Antibody design against a helical site on L-rhamnose mutarotase

An arginine on a helix of the target, L-rhamnose mutarotase from Lentisphaerota, is met by both chains of the starting antibody Fv. All structures and binding effects described here are predicted by computation, and none is measured.

Target sequence: MIRKAFYMEIQPGRIAEYTRVHNPIPEELAAIIKRHGVHNYSIFHHPGTNAMFGYMEIESEEEFAKIGSYECCHKWWKQMTENLVCAAPGADKAKEEEMNEVFHLD

Starting design: VH: EVQLVQSGAEVKKPGESLKISCQAFGYTSTSGLLEWIRQMPGQGLEWIGLIASSKGDANYNENFKGQATLSADKSSSTAYLQWSSLKASDTAMYFCAREVYSKDGSTILDYWGQGTMVTVSS VL: DVVMTQTPLSLPVTPGEPASISCTSGQSSLHSDVNTYLHWYLQKPGQSPKLLIYKVSNRASGVPDRFSGSGSGTDFTLKISRVEAEDVGVYFCSQILGTPTTFGQGTKLEIK

Binder residues carry H: for the heavy chain or L: for the light, and target residues have no prefix. Numbering is sequential along each chain.

At the start this arginine, R35, forms salt bridges with H:E35 and H:E99, hydrogen-bonds to L:G98 and L:T101, and rests against H:L33, H:L50 and L:I96. CDR-H2 reaches E28, Y70 and E71, while CDR-L3 extends to E59, E63 and K66. Each round alters the best design so far, called the current lead.

1. H:S53T + H:S102R is predicted to stabilize the complex with the target. In CDR-H2, H:T53 keeps the serine's backbone hydrogen bond to E28, while position H:102 in CDR-H3 makes no lasting contact before or after. H:S31 and H:G32 newly engage E28, so the branched threonine may steady the neighbouring loops, although neither change is tested alone. Both are carried forward.

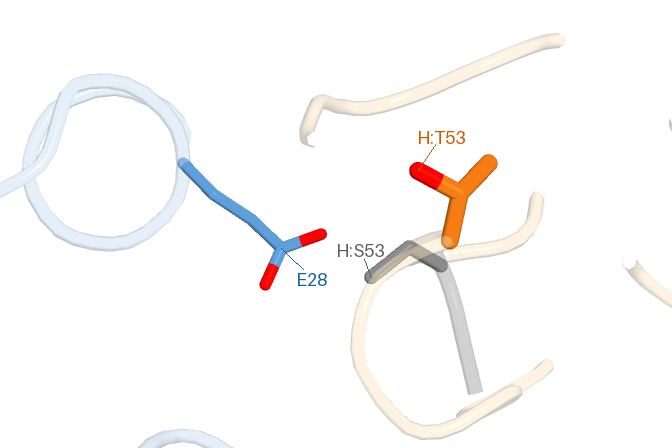
H:S53T beside target E28, with the old side chain gray, the new one orange and the target blue. Throughout, dashed lines are the polar contacts of just the one model drawn; a bond that most other predictions lack is treated as absent in the text.

2. Once H:L34I + L:I96S is introduced, the design becomes a much weaker binder in the prediction. L:I96 lies against R35, which the smaller, polar serine hardly reaches; position H:34 has no stable target contact in either form. Lost nonpolar support for the arginine is a plausible cause, and H:L33 also leaves I32. The pair is discarded.

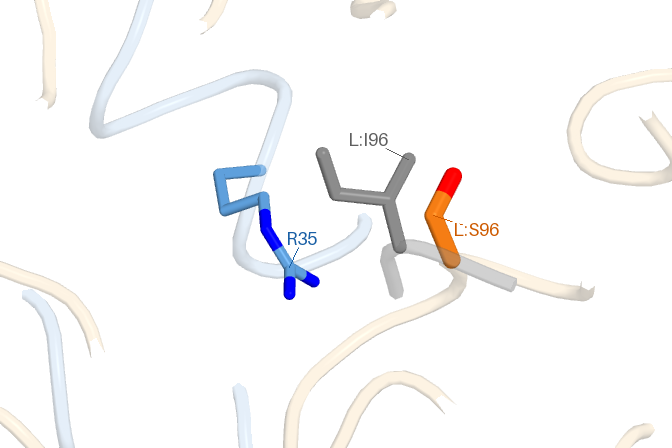
L:I96S beside target R35.

3. Next to the current lead, the H:L33A + H:R98F variant is expected to bind far worse. In CDR-H1, H:L33 covers A31 and I32, whereas alanine merely grazes Y70. The binder shifts, and H:T53 and H:S54 lose their backbone bonds to E28. Uncovering the hydrophobic patch probably contributes, though H:R98F could act indirectly without contacting the target. Neither is kept.

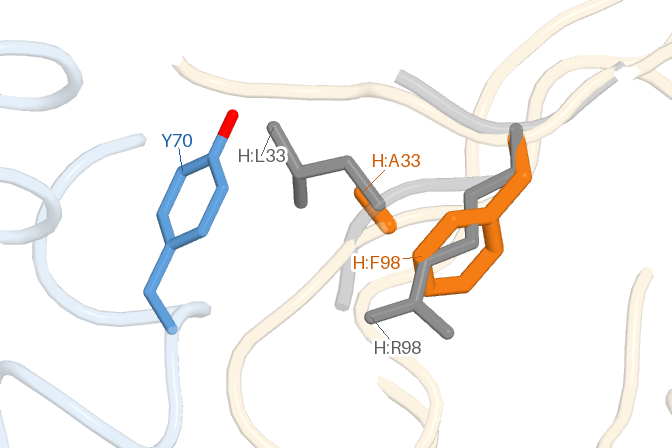
H:L33A + H:R98F with target Y70, the old binder superimposed on the new pose.

4. H:L50Q + L:T99R greatly destabilizes the modelled complex. Beforehand, H:L50 lightly touches R35 and Y70, and L:T99 has a backbone hydrogen bond to K66. The variant cannot be placed reliably, so no new contacts explain the result; repulsion between the introduced arginine and K66 is only a conjecture. The current lead stands.

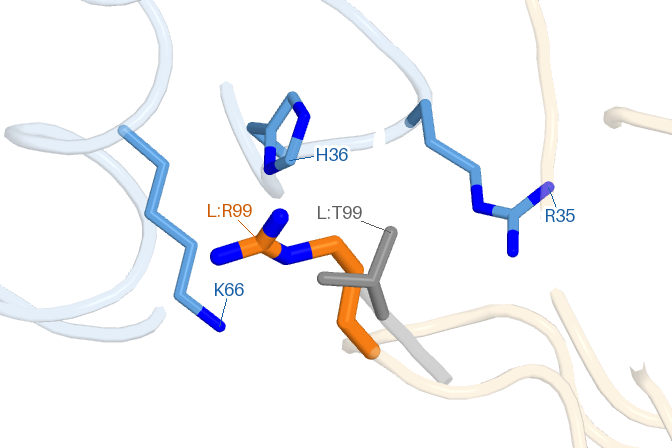
L:T99R superimposed on the earlier pose, with target R35, H36 and K66.

5. With L:L97F + L:G98A in place, the design becomes a weaker predicted binder. In CDR-L3, phenylalanine gives up the leucine's contact with E59 and only brushes R35 and E63. Alanine meets E63 but lacks the glycine's backbone hydrogen bonds to R35, which may require a conformation that glycine adopts more easily. Both changes are dropped.

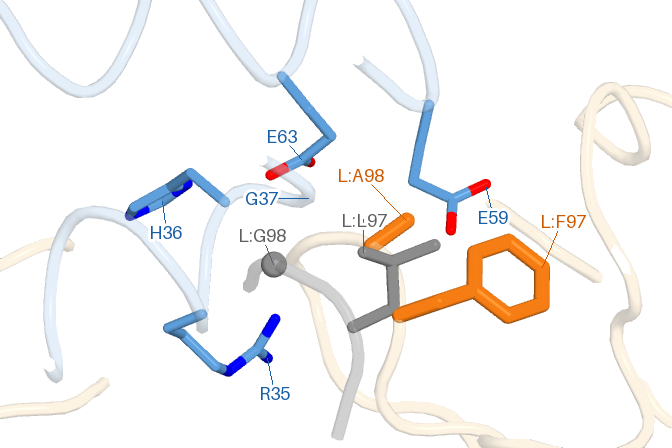
L:L97F + L:G98A among target R35, H36, G37, E59 and E63.

6. Compared with the current lead, H:D57E + L:Y37W is computed to bind far worse. H:D57 hydrogen-bonds to the backbone of E71 and C72; glutamate, one methylene longer, retains only packing against Y70. Since the charge is the same, poor geometry seems the likelier fault there. The tryptophan keeps H39 and adds K34, but its own effect cannot be separated. Neither is retained.

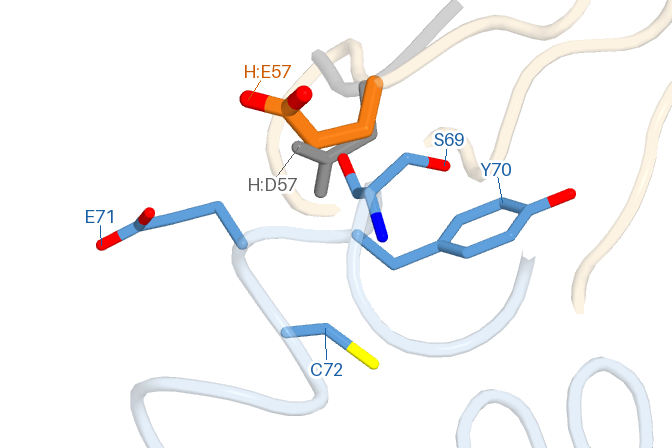
H:D57E beside target S69, Y70, E71 and C72.

7. The predicted outcome of H:S31R + H:S54G is a less stable complex. Arginine trades the serine's packing on E28 for contact with E27 and a main-chain bond to E28. Glycine preserves the backbone bond from H:54 to E28 but removes the hydroxyl's bond, and H:G32 also releases E28. Poorer hydrogen bonding around this carboxylate may outweigh any benefit of added positive charge. The pair is set aside.

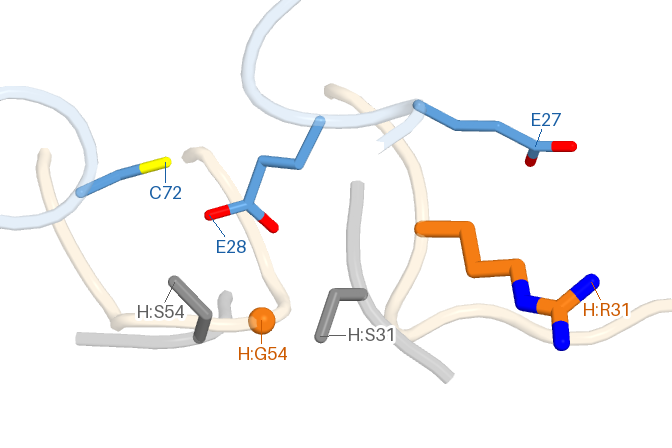
H:S31R + H:S54G with target E27, E28 and C72.

8. Once H:L33G + L:Y37D is made, the design is expected to be a far weaker binder. The changes remove the leucine lying on A31 and I32 and the aromatic ring against H39. No dependable binding arrangement emerges, so the cause is uncertain, but the result agrees with round 3 in suggesting that H:33 needs hydrophobic bulk. Both are rejected.

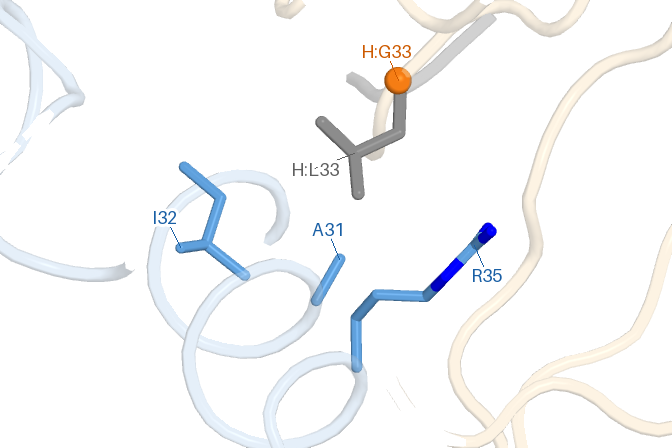
H:L33G superimposed on the earlier pose, with target A31, I32 and R35.

9. Against the current lead, the H:S31N + H:A52Y variant is predicted to bind much worse. Asparagine only skims E28, where serine packed, while tyrosine keeps the alanine's contacts with E28 and Y70 and adds C72. However, H:G32 and H:T53 lose their bonds to E28, and H:L33 leaves I32, suggesting that the large ring displaces its neighbours. Neither change survives.

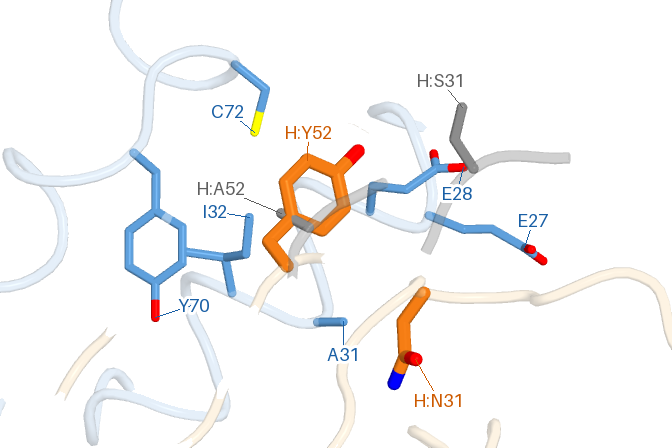
H:S31N + H:A52Y among target E27, E28, A31, I32, Y70 and C72.

10. H:G32S + H:K55Y stabilizes the computed complex. H:K55 lies against E71 and C72 with its charge close to K75; tyrosine packs against all of them, plausibly relieving repulsion. H:S32 gives up the glycine's backbone bond to E28, while L:L30 and L:H31 gain contact with E59. Credit cannot be divided, and both changes enter the current lead.

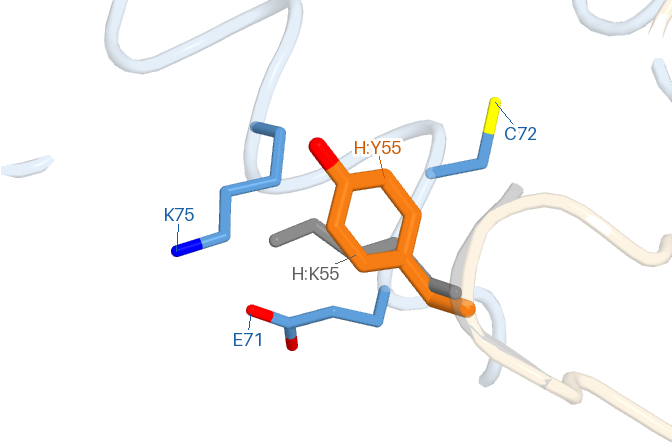
H:K55Y beside target E71, C72 and K75.

11. After H:L50M + L:L97P, the design is predicted to be neither a tighter nor a weaker binder. Methionine contacts Y70 where leucine met R35, and proline exchanges E59 for R35, G37 and H39. CDR-L1 also loses contacts with E59 and M1, so gains and losses may roughly cancel. The current lead is unchanged.

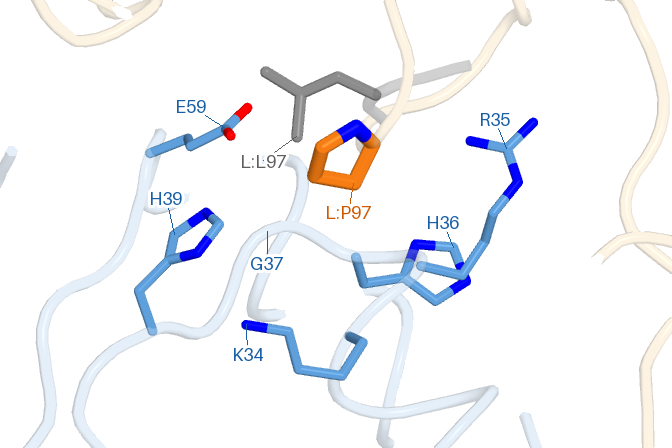
L:L97P among target K34, R35, H36, G37, H39 and E59.

12. Relative to the current lead, H:S54F + L:G98N binds worse in the model. Phenylalanine keeps the backbone bond to E28 but substitutes packing for the serine's side-chain hydrogen bond. Asparagine loses the glycine's bonds to R35, as alanine did in round 5, and H:Y55 moves from E71 and K75 to E28. Either change could be responsible, and both are abandoned.

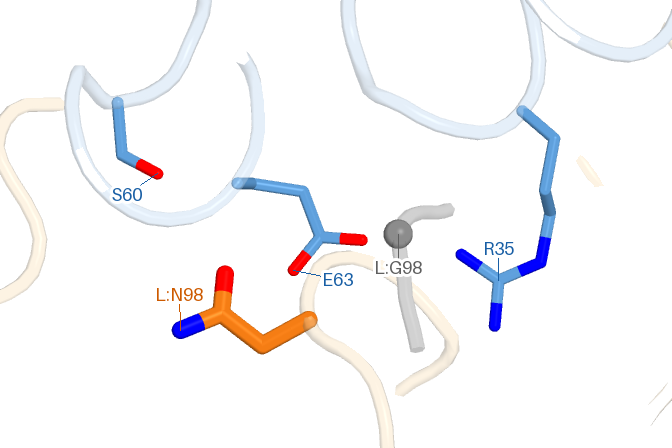
L:G98N with target R35, S60 and E63.

13. H:Y55K + H:D104Y leaves the predicted stability of the complex about the same. The restored lysine touches E71 and C72 and again sits near K75. Position H:104 has no persistent target contact, although nearby H:Y101 gains E27 and A30. Either these gains offset the reversion or the tyrosine at H:55 matters less than round 10 suggests. The pair is not adopted.

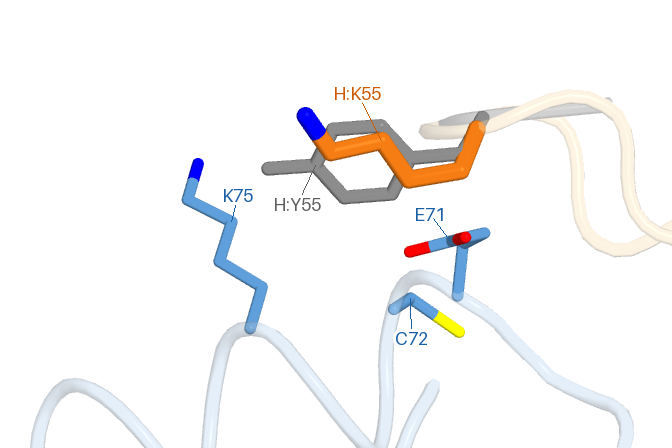
H:Y55K beside target E71, C72 and K75.

14. Once L:Y37T + L:T101D is introduced, expected binding is neither appreciably tighter nor weaker. Aspartate turns the threonine's hydrogen bond with R35 into a salt bridge, but L:G98 loses its bond to the R35 backbone, and L:37 its faint contact with H39. An arginine already paired with acidic residues may gain little from another. The current lead stays.

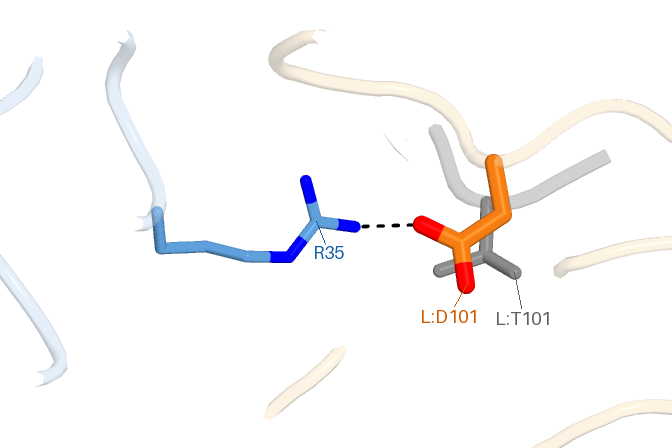
L:T101D beside target R35.

15. Next to the current lead, the H:D57T + L:I96A variant is modelled to bind worse. Threonine keeps the aspartate's contact with Y70 and bond to the E71 backbone, but loses the E71 packing and the bond to C72. Alanine replaces the isoleucine's packing on R35 with a backbone hydrogen bond. As in round 2, shortening L:96 may leave the arginine poorly supported. This variant is discarded.

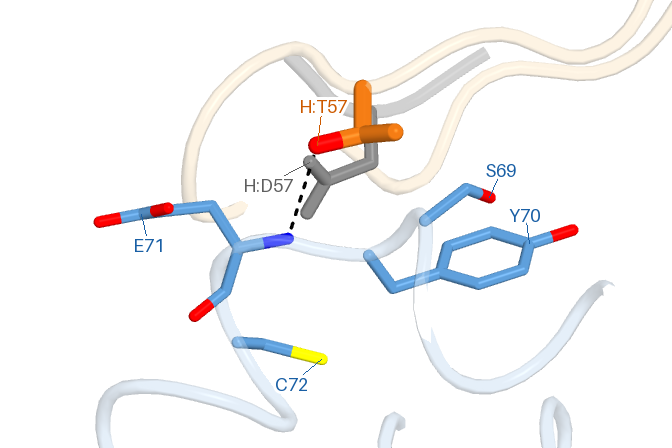
H:D57T beside target S69, Y70, E71 and C72.

16. The computed outcome of H:S29F + H:D57T is a more stable complex. Threonine again holds Y70 and the E71 backbone without the aspartate's bond to C72. Neither residue at H:29 contacts the target steadily, yet H:S31 gains a main-chain bond to E28 and H:L50 reaches Y70, so phenylalanine may help organize CDR-H1. The contrast with round 15 points to a benefit from H:S29F, a cost from L:I96A, or both. Both new changes are kept.

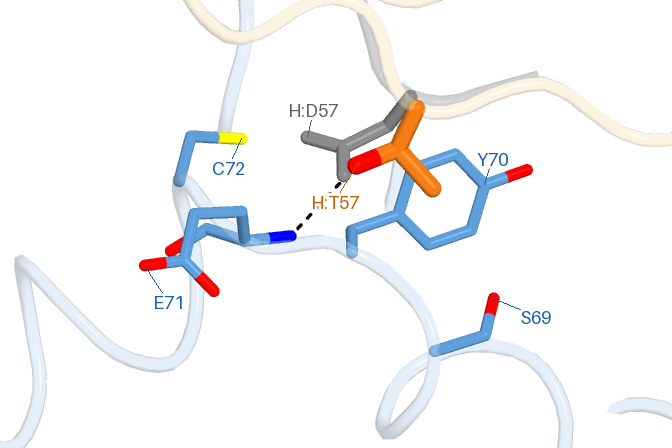
H:D57T with target S69, Y70, E71 and C72.

The best design overall is that of round 16, carrying H:S29F + H:G32S + H:S53T + H:K55Y + H:D57T + H:S102R and the original light chain. It is predicted to bind far better than the start, through a confidently modelled interface.

Final design: VH: EVQLVQSGAEVKKPGESLKISCQAFGYTFTSSLLEWIRQMPGQGLEWIGLIATSYGTANYNENFKGQATLSADKSSSTAYLQWSSLKASDTAMYFCAREVYRKDGSTILDYWGQGTMVTVSS VL: DVVMTQTPLSLPVTPGEPASISCTSGQSSLHSDVNTYLHWYLQKPGQSPKLLIYKVSNRASGVPDRFSGSGSGTDFTLKISRVEAEDVGVYFCSQILGTPTTFGQGTKLEIK

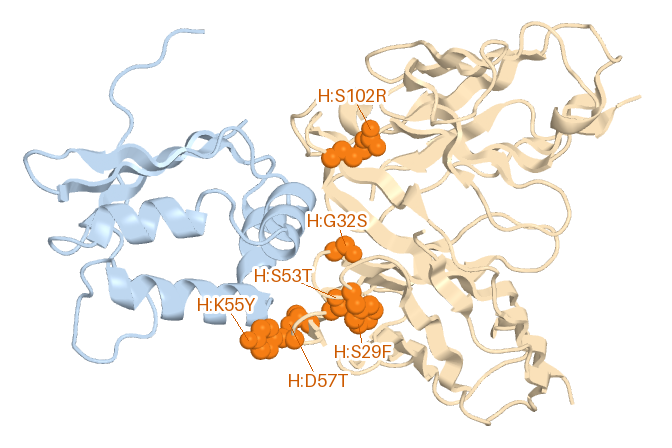
The final complex, with the target pale blue, the binder pale orange and side chains that differ from the start as orange spheres.

The predictions favor a binder that surrounds R35 with acidic side chains at H:35 and H:99, nonpolar bulk at L:96, glycine at L:98 and a hydrogen-bond acceptor at L:101. Along the same helix, they favor leucine at H:33 over A31 and I32, a small residue at H:52, and backbone groups together with the H:S54 hydroxyl around E28. Near Y70 to K75, tyrosine at H:55 and a short polar residue at H:57 fit well, and phenylalanine at H:29 may help indirectly.

Because every change is tested in a pair, these preferences remain inferences. On that basis, the predictions argue against trimming H:L33 or L:I96, enlarging H:A52 or L:G98, placing glutamate at H:57, or removing the hydroxyl at H:54. Added contacts seem to offer little when they cost the existing hold on E28, I32 and R35.